# Designing a minibinder for a FabA-like protein

The target is a FabA-like domain-containing protein from Rhodanobacteraceae.

Target sequence: MSESADTAAFVHALRFDAGHPSFAGHFPGRPIVAGVLLLEAAAQALHAWRGLSVRQVVDAKFLAPLLPDEDAELTLMAVDERRFRFTVRRGDATLLRGTLEASA

Starting binder: MSENEKVVEKEINGVKLRFVSEDEELIREAAELAEALARIRVDADDFPKLFGMPPYRDENGEIRLVKEGKELETFIAIARRLRRLLRRQ

Modelled complex:
């Protein structure tokens, strides 16, 4: 049970089936999960966790691709009232990291 | 290249976007959506990954994405989703 109040993480499982419609048309034969899906997941998680909407995505970096049918994990951590770090991890590997700037 | 095709170019976050279509309304929407995407700050090499695409560097070292036909429709659908996740001021 225990979390720190200002550094508590919000954790959300991610998985995108190979049949997801967004894979068609950009890598026939070798699709990857498009970044839009990961950013949507991050925004939805922020809303679920804190009731906040995203104004801007700051300094996002894609370190490795997520493939269809791979299990991943999204984590949010508050930096302050308006900024939230997010990461997407596959096991111990970080695939994407960045910062969401929330709306007022 | 078809004589009926229209071409619009934009540069967003260091990425040159080239939209090609016979449909002027589609190209206009694509250009407007591209402008909205500036609020998603990523390196130019990472911008195409928003759309699930690898970067392509031309002979001048610039990252270029050409969007036409089905790829243009896909770009618009994805760009609309990205705009929706960003709150207006």
């Amino acid at each position: 049970m225990s979390e720190s109040a200002d550094t508590a993480a919000f954790v959300h499982a991610l998985r995108f089936d190979a049949g997801h419609p967004s894979f068609a048309g950009h890598f026939p034969g070798r699709p990857i999960v498009a970044g839009v899906l990961l950013l949507e997941a991050a925004a939805q998680a922020l809303h679920a966790w804190r009731g906040l909407s995203v104004r801007q995505v700051v300094d996002a970096k894609f370190l490795a691709p997520l493939l269809p049918d791979e299990d991943a994990e999204l984590t949010l951590m508050a930096v302050d009232e308006r900024r939230f770090r997010f990461t997407v991890r596959r096991g111990d590997a970080t695939l994407l990291r960045g910062t969401l700037e929330a709306s007022a | 290249m078809s004589e009926n095709e229209k071409v619009v170019e934009k540069e967003i976050n260091g990425v040159k976007l080239r939209f090609v279509s016979e449909d002027e309304e589609l190209i206009r929407e694509a250009a407007e959506l591209a402008e909205a995407l500036a609020r998603i700050r990523v390196d130019a090499d990472d911008f195409p990954k928003l759309f699930g695409m690898p970067p392509y560097r031309d002979e001048n070292g610039e990252i270029r994405l050409v969007k036409e036909g089905k790829e243009l429709e896909t770009f618009i659908a994805i760009a609309r989703r990205l705009r929706r996740l960003l709150r207006r001021q």

All structures and outcomes here come from computation, and none has been measured.

## Trial 1

Problem: The starting binder is the first reference, the best design so far. How does it respond to D43->E/A77->R, in a loop and helix 3 respectively?

Solution: The variant scores below the reference. E43 keeps the salt bridge to target K61, and position 77 has no steady contact either way. Binder R39 loses its hydrogen bonds to the backbone of target R55 and V57, though the cause of the drop is unclear.

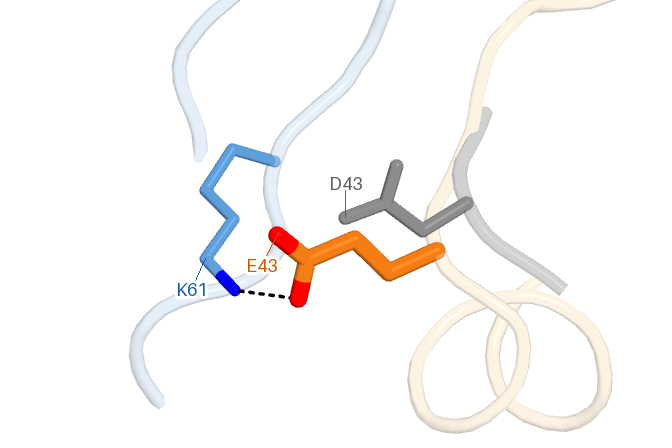
D43->E beside target K61, with the old side chain gray, the new one orange and the target blue. The close-ups each come from a single predicted structure, whose polar contacts are dashed; some don't hold up in repeat predictions, and the text doesn't count them.

## Trial 2

Problem: What follows from L37->S/K49->L, in binder helices 1 and 2?

Solution: This pair scores far above the reference and replaces it. Position 37 makes no steady contact before or after. L49 retains lysine's backbone hydrogen bond to target G35 and its packing on F62, and adds I32 and P65. Leucine probably suits this nonpolar patch better than a charged side chain, although the edits are not tested separately.

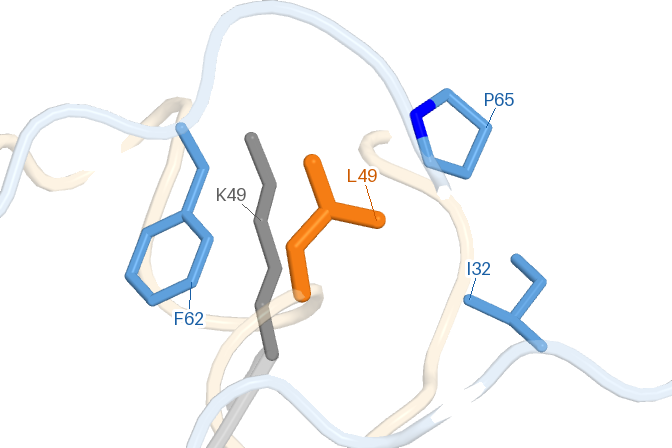
K49->L with target I32, F62 and P65.

## Trial 3

Problem: How does F51->L/E71->L, in helices 2 and 3, fare?

Solution: It scores far below the reference. F51 had grazed target A34, G35 and V36, while E71 rested on F27. The variant has no reliably predicted pose, so its contacts cannot be interpreted.

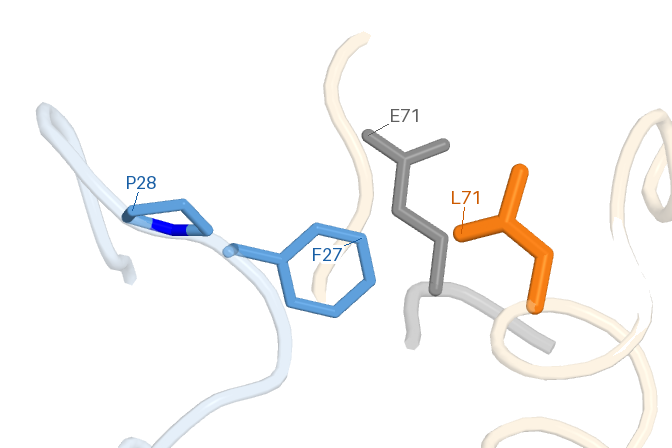
E71->L with target F27 and P28.

## Trial 4

Problem: Where does V42->M/A77->R, in a loop and helix 3, leave the design?

Solution: Scoring above the reference, it becomes the new one. M42 lies against target A60, whereas valine lay against F62, and R77 now brushes A24. Binder R41 adds packing on target V58, and L49 on A64. Flexible methionine may fit well along the target strand, but the credit belongs to the pair.

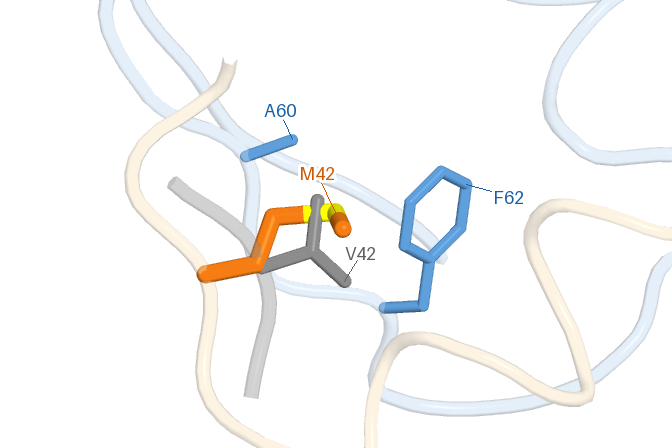
V42->M with target A60 and F62.

## Trial 5

Problem: What happens with I40->V/L85->D, in a loop and helix 3?

Solution: The design scores far below the reference. V40 still packs on target V57 and D59 and adds A60. D85, however, loses leucine's contacts with target L39 and E40, and the pose shifts. An acid is probably a poor neighbor for both a nonpolar leucine and another acid.

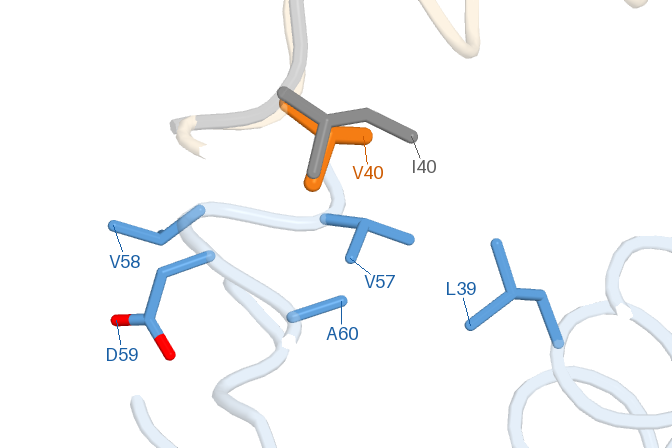
I40->V with target L39 and V57 through A60.

## Trial 6

Problem: How do the loop edits R41->W/Q89->N compare?

Solution: Together they score below the reference. R41 had backbone hydrogen bonds to target V58 and A60, packing on V58 and D59, and a salt bridge to D59. W41 only skims A60, and N89 loses a faint contact with target S103. Tryptophan cannot pair with the acid and may also disturb the backbone alignment.

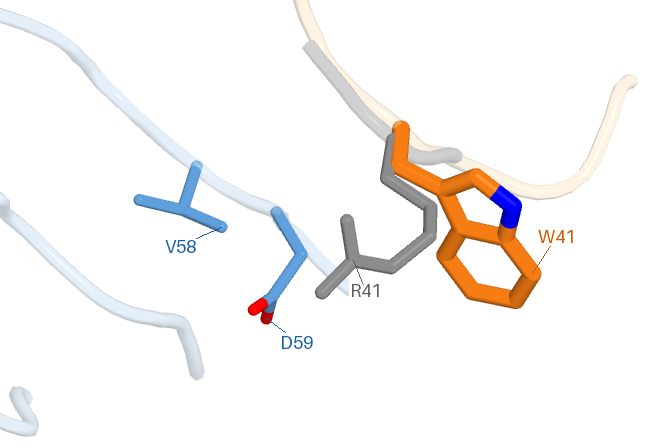
R41->W with target V58 and D59.

## Trial 7

Problem: What is the effect of R39->T/L85->H, in helices 1 and 3?

Solution: The result scores below the reference. T39 loses the backbone hydrogen bond to target Q56 and only grazes Q56 through V58. H85 brushes target E40 and V54 where leucine packed on L39 and E40. As with aspartate, a more polar residue seems less suited to position 85.

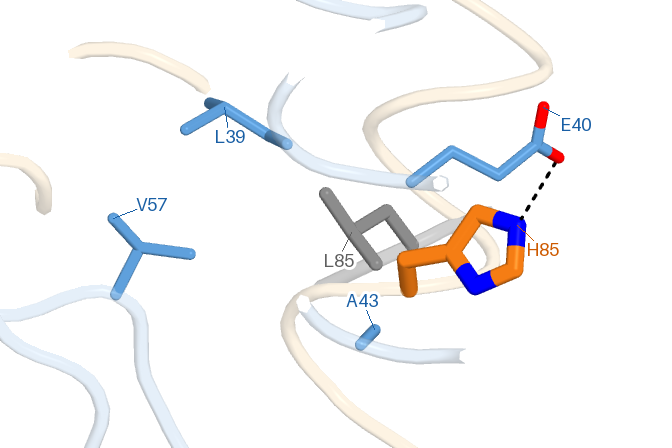
L85->H with target L39, E40, A43 and V57.

## Trial 8

Problem: How does the binder take L49->F/R88->K, in helix 2 and the terminal loop?

Solution: It scores below the reference. F49 keeps the hydrogen bond to target G35 and packs on F62 and P65, but loses A64. K88 gives up a light touch on target V54. The flat ring may fit this patch less closely than leucine.

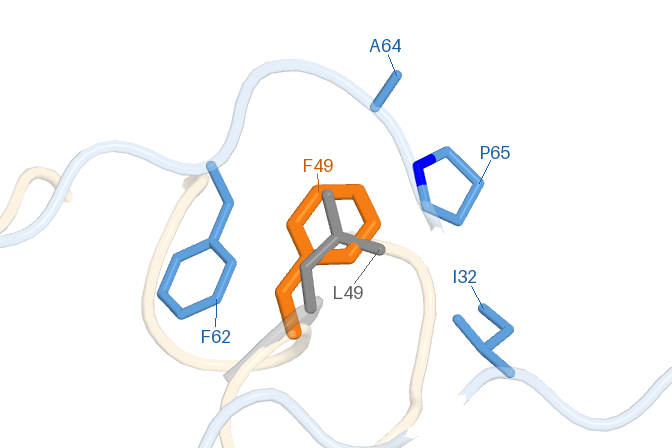
L49->F with target I32, F62, A64 and P65.

## Trial 9

Problem: What comes of L82->S/Q89->A, in helix 3 and the terminal loop?

Solution: The reference scores above this variant. L82 packed on target V36 and Q89 grazed S103, but neither replacement makes a steady contact. The pose shifts, and binder L49 leaves target A64 and P65. Serine is probably too small and polar to cover V36.

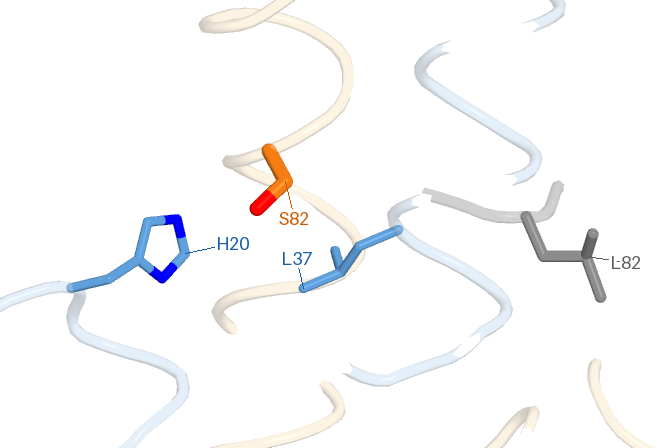
L82->S with target H20 and L37, the old binder overlaid on the new pose.

## Trial 10

Problem: How does the design fare with the loop edits D43->N/G52->H?

Solution: It scores far below the reference. Neutral N43 loses the salt bridge to target K61. H52 packs on target H26 and A34, where glycine only skimmed I32, A34 and G35. The lost charge pair, or a side chain restricting the glycine's loop, could outweigh the new contacts.

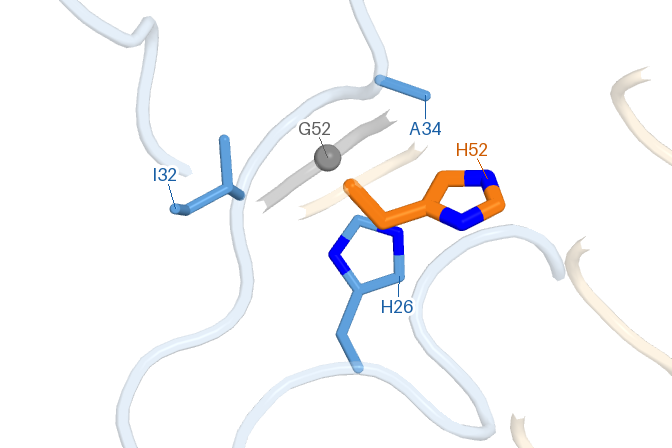
G52->H with target H26, I32 and A34.

## Trial 11

Problem: What do the adjacent helix 2 edits L49->K/L50->M do?

Solution: This variant scores far below the reference. Both positions keep their backbone hydrogen bonds. K49 adds one to the backbone of target F62 but loses packing on A64 and P65, while M50 trades packing on G35 for L39. Consistent with trial 2, lysine appears to cover the nonpolar patch poorly, though M50 may contribute.

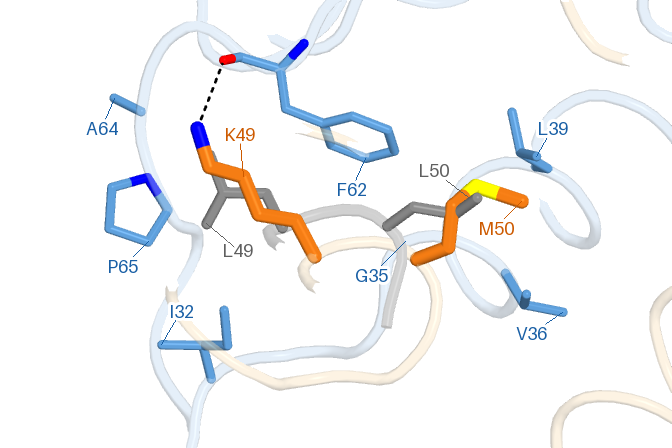
L49->K/L50->M with target I32, G35, V36, L39, F62, A64 and P65.

## Trial 12

Problem: Where does F51->L/K70->Q, in helices 2 and 3, place?

Solution: It scores far below the reference. F51 grazed target A34 and V36, and L51 grazes only A34. Q70 loses lysine's packing on target F27, perhaps because its shorter side chain cannot reach the ring. These modest changes do not fully explain so large a drop.

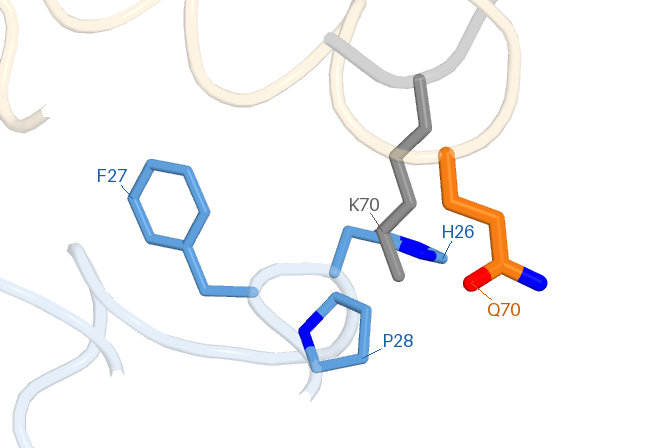
K70->Q with target H26, F27 and P28.

## Trial 13

Problem: What results from I40->Q/D46->W, in a loop and helix 2?

Solution: The pair scores far below the reference. Q40 loses isoleucine's packing on target V57 and D59. W46 packs on target L39, A60, K61 and F62, but forfeits aspartate's salt bridge to K61 and hydrogen bond to the F62 backbone. Binder R41 also loses its D59 salt bridge. Bulk seems a poor substitute for these polar links.

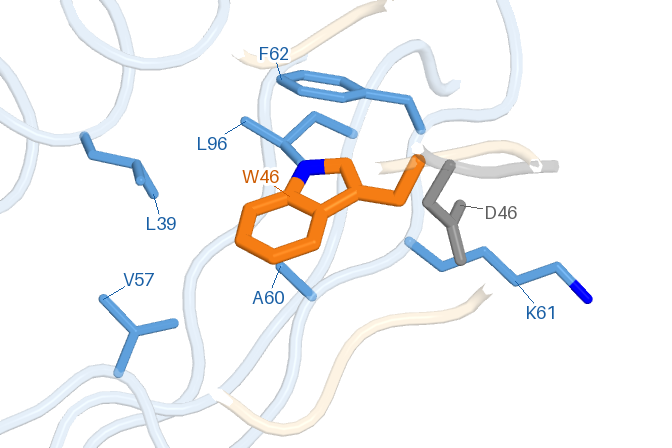
D46->W with target L39, V57, A60, K61, F62 and L96.

## Trial 14

Problem: How does helix 3 respond to R77->G/L82->I?

Solution: The design scores far below the reference. G77 loses a faint contact with target A24, while I82 still packs on V36. Binder L49 loses target A64 and P65, and L50 its packing on V36. Glycine and beta-branched isoleucine both favor helices less than the residues they replace, which may unsettle the fold.

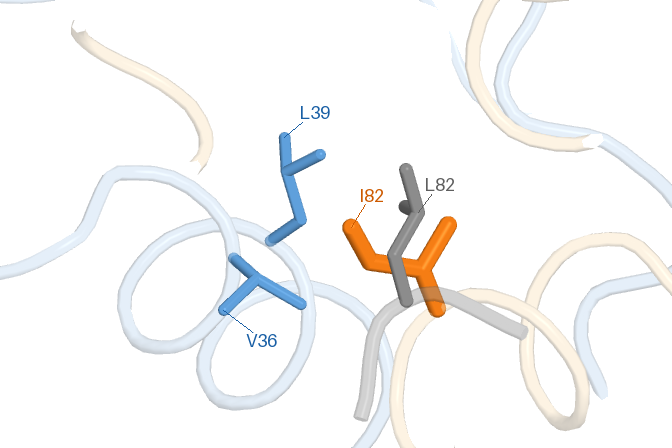
L82->I with target V36 and L39.

## Trial 15

Problem: What is the outcome of M53->I/R81->Y, in a loop and helix 3?

Solution: The reference scores far above it. I53 loses a light contact with target I32. Y81 still packs on target E40 but loses arginine's salt bridge to it and the contact with L37. Binder I78 also leaves target A34 and V36. The charge pair may help position helix 3.

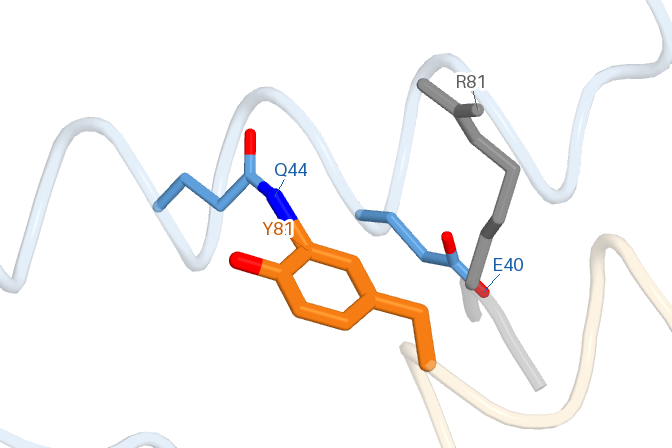
R81->Y with target E40 and Q44, the old binder overlaid on the new pose.

## Trial 16

Problem: How does L49->V/P54->F, in helix 2 and the following loop, compare?

Solution: It scores below the reference. V49 keeps target G35 and F62 and picks up I32, but loses A64 and P65. F54 retains proline's contact with I32 and adds P65. Valine may be too short, or the loop may miss proline's rigidity.

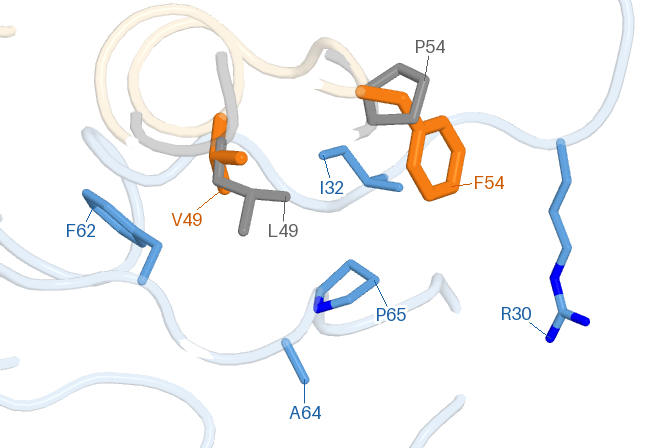
L49->V/P54->F with target R30, I32, F62, A64 and P65.

## Trial 17

Problem: What happens with F51->L/E71->M, in helices 2 and 3?

Solution: These edits score far below the reference. M71 packs on target G25, H26 and F27, where glutamate only brushed F27. L51 grazes H26 and A34 instead of A34 and V36. Every variant carrying F51->L has dropped sharply, suggesting that phenylalanine supports the binder's own structure, although this edit never appears alone.

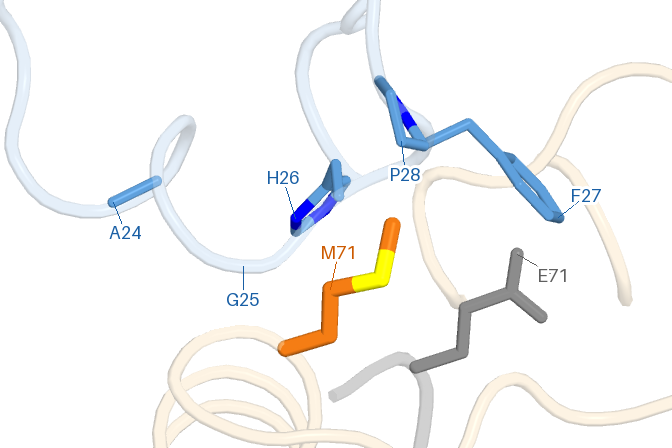
E71->M with target A24 through P28, the old binder overlaid on the new pose.

## Trial 18

Problem: How does D46->L/P54->G, in helix 2 and the following loop, fare?

Solution: The variant scores far below the reference. L46 packs on target F62 and L63 but, like tryptophan, loses the K61 salt bridge and the hydrogen bond to F62. G54 merely skims target I32, which proline packed against. Lost polar anchoring and a looser loop could both contribute.

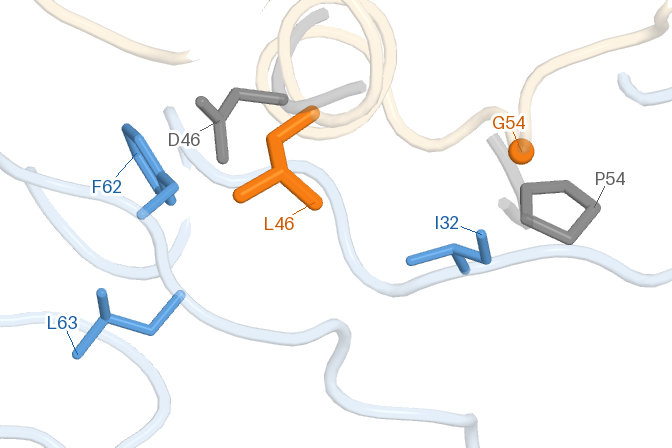
D46->L/P54->G with target I32, F62 and L63, the old binder overlaid on the new pose.

## The final design and what the target favors

The best design is that of trial 4, carrying L37->S/V42->M/K49->L/A77->R. It scores far above the starting binder, and its interface is predicted with confidence.

Final binder: MSENEKVVEKEINGVKLRFVSEDEELIREAAELAEASARIRMDADDFPLLFGMPPYRDENGEIRLVKEGKELETFIRIARRLRRLLRRQ

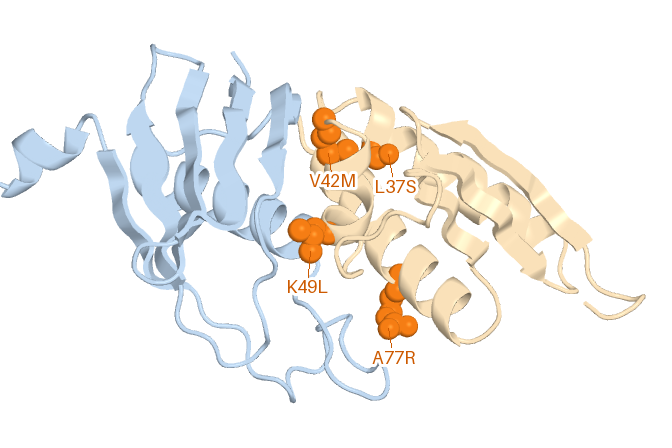
The final complex, with the target pale blue, the binder pale orange and the changed side chains as orange spheres.

Because all edits came in pairs, preferences at single positions are inferences. Along the target strand from Q56 to F62, the predictions favor backbone hydrogen bonds through binder R39 and R41, with nonpolar packing from I40 and M42. They also favor complementary charges: binder R41 against target D59, and binder D43 and D46 against target K61.

At the target's F62, A64 and P65 patch, leucine is preferred at binder position 49 to lysine, phenylalanine or valine. Binder L49 and L50 bond to the backbone at the start of the target helix, around G35 and V36. Binder I78, L82 and L85 cover that helix's V36 and L39 with aliphatic side chains, while R81 pairs with target E40. Binder P54 and K70 rest on target I32 and F27.

The predictions argue against removing the salt bridges, putting polar residues at binder positions 40, 82 or 85, introducing glycine at 54 or 77, or replacing F51 with leucine. Extra packing at 46, 52 or 71 does not rescue the variants that gain it, so new contacts look most useful when the existing anchors are kept.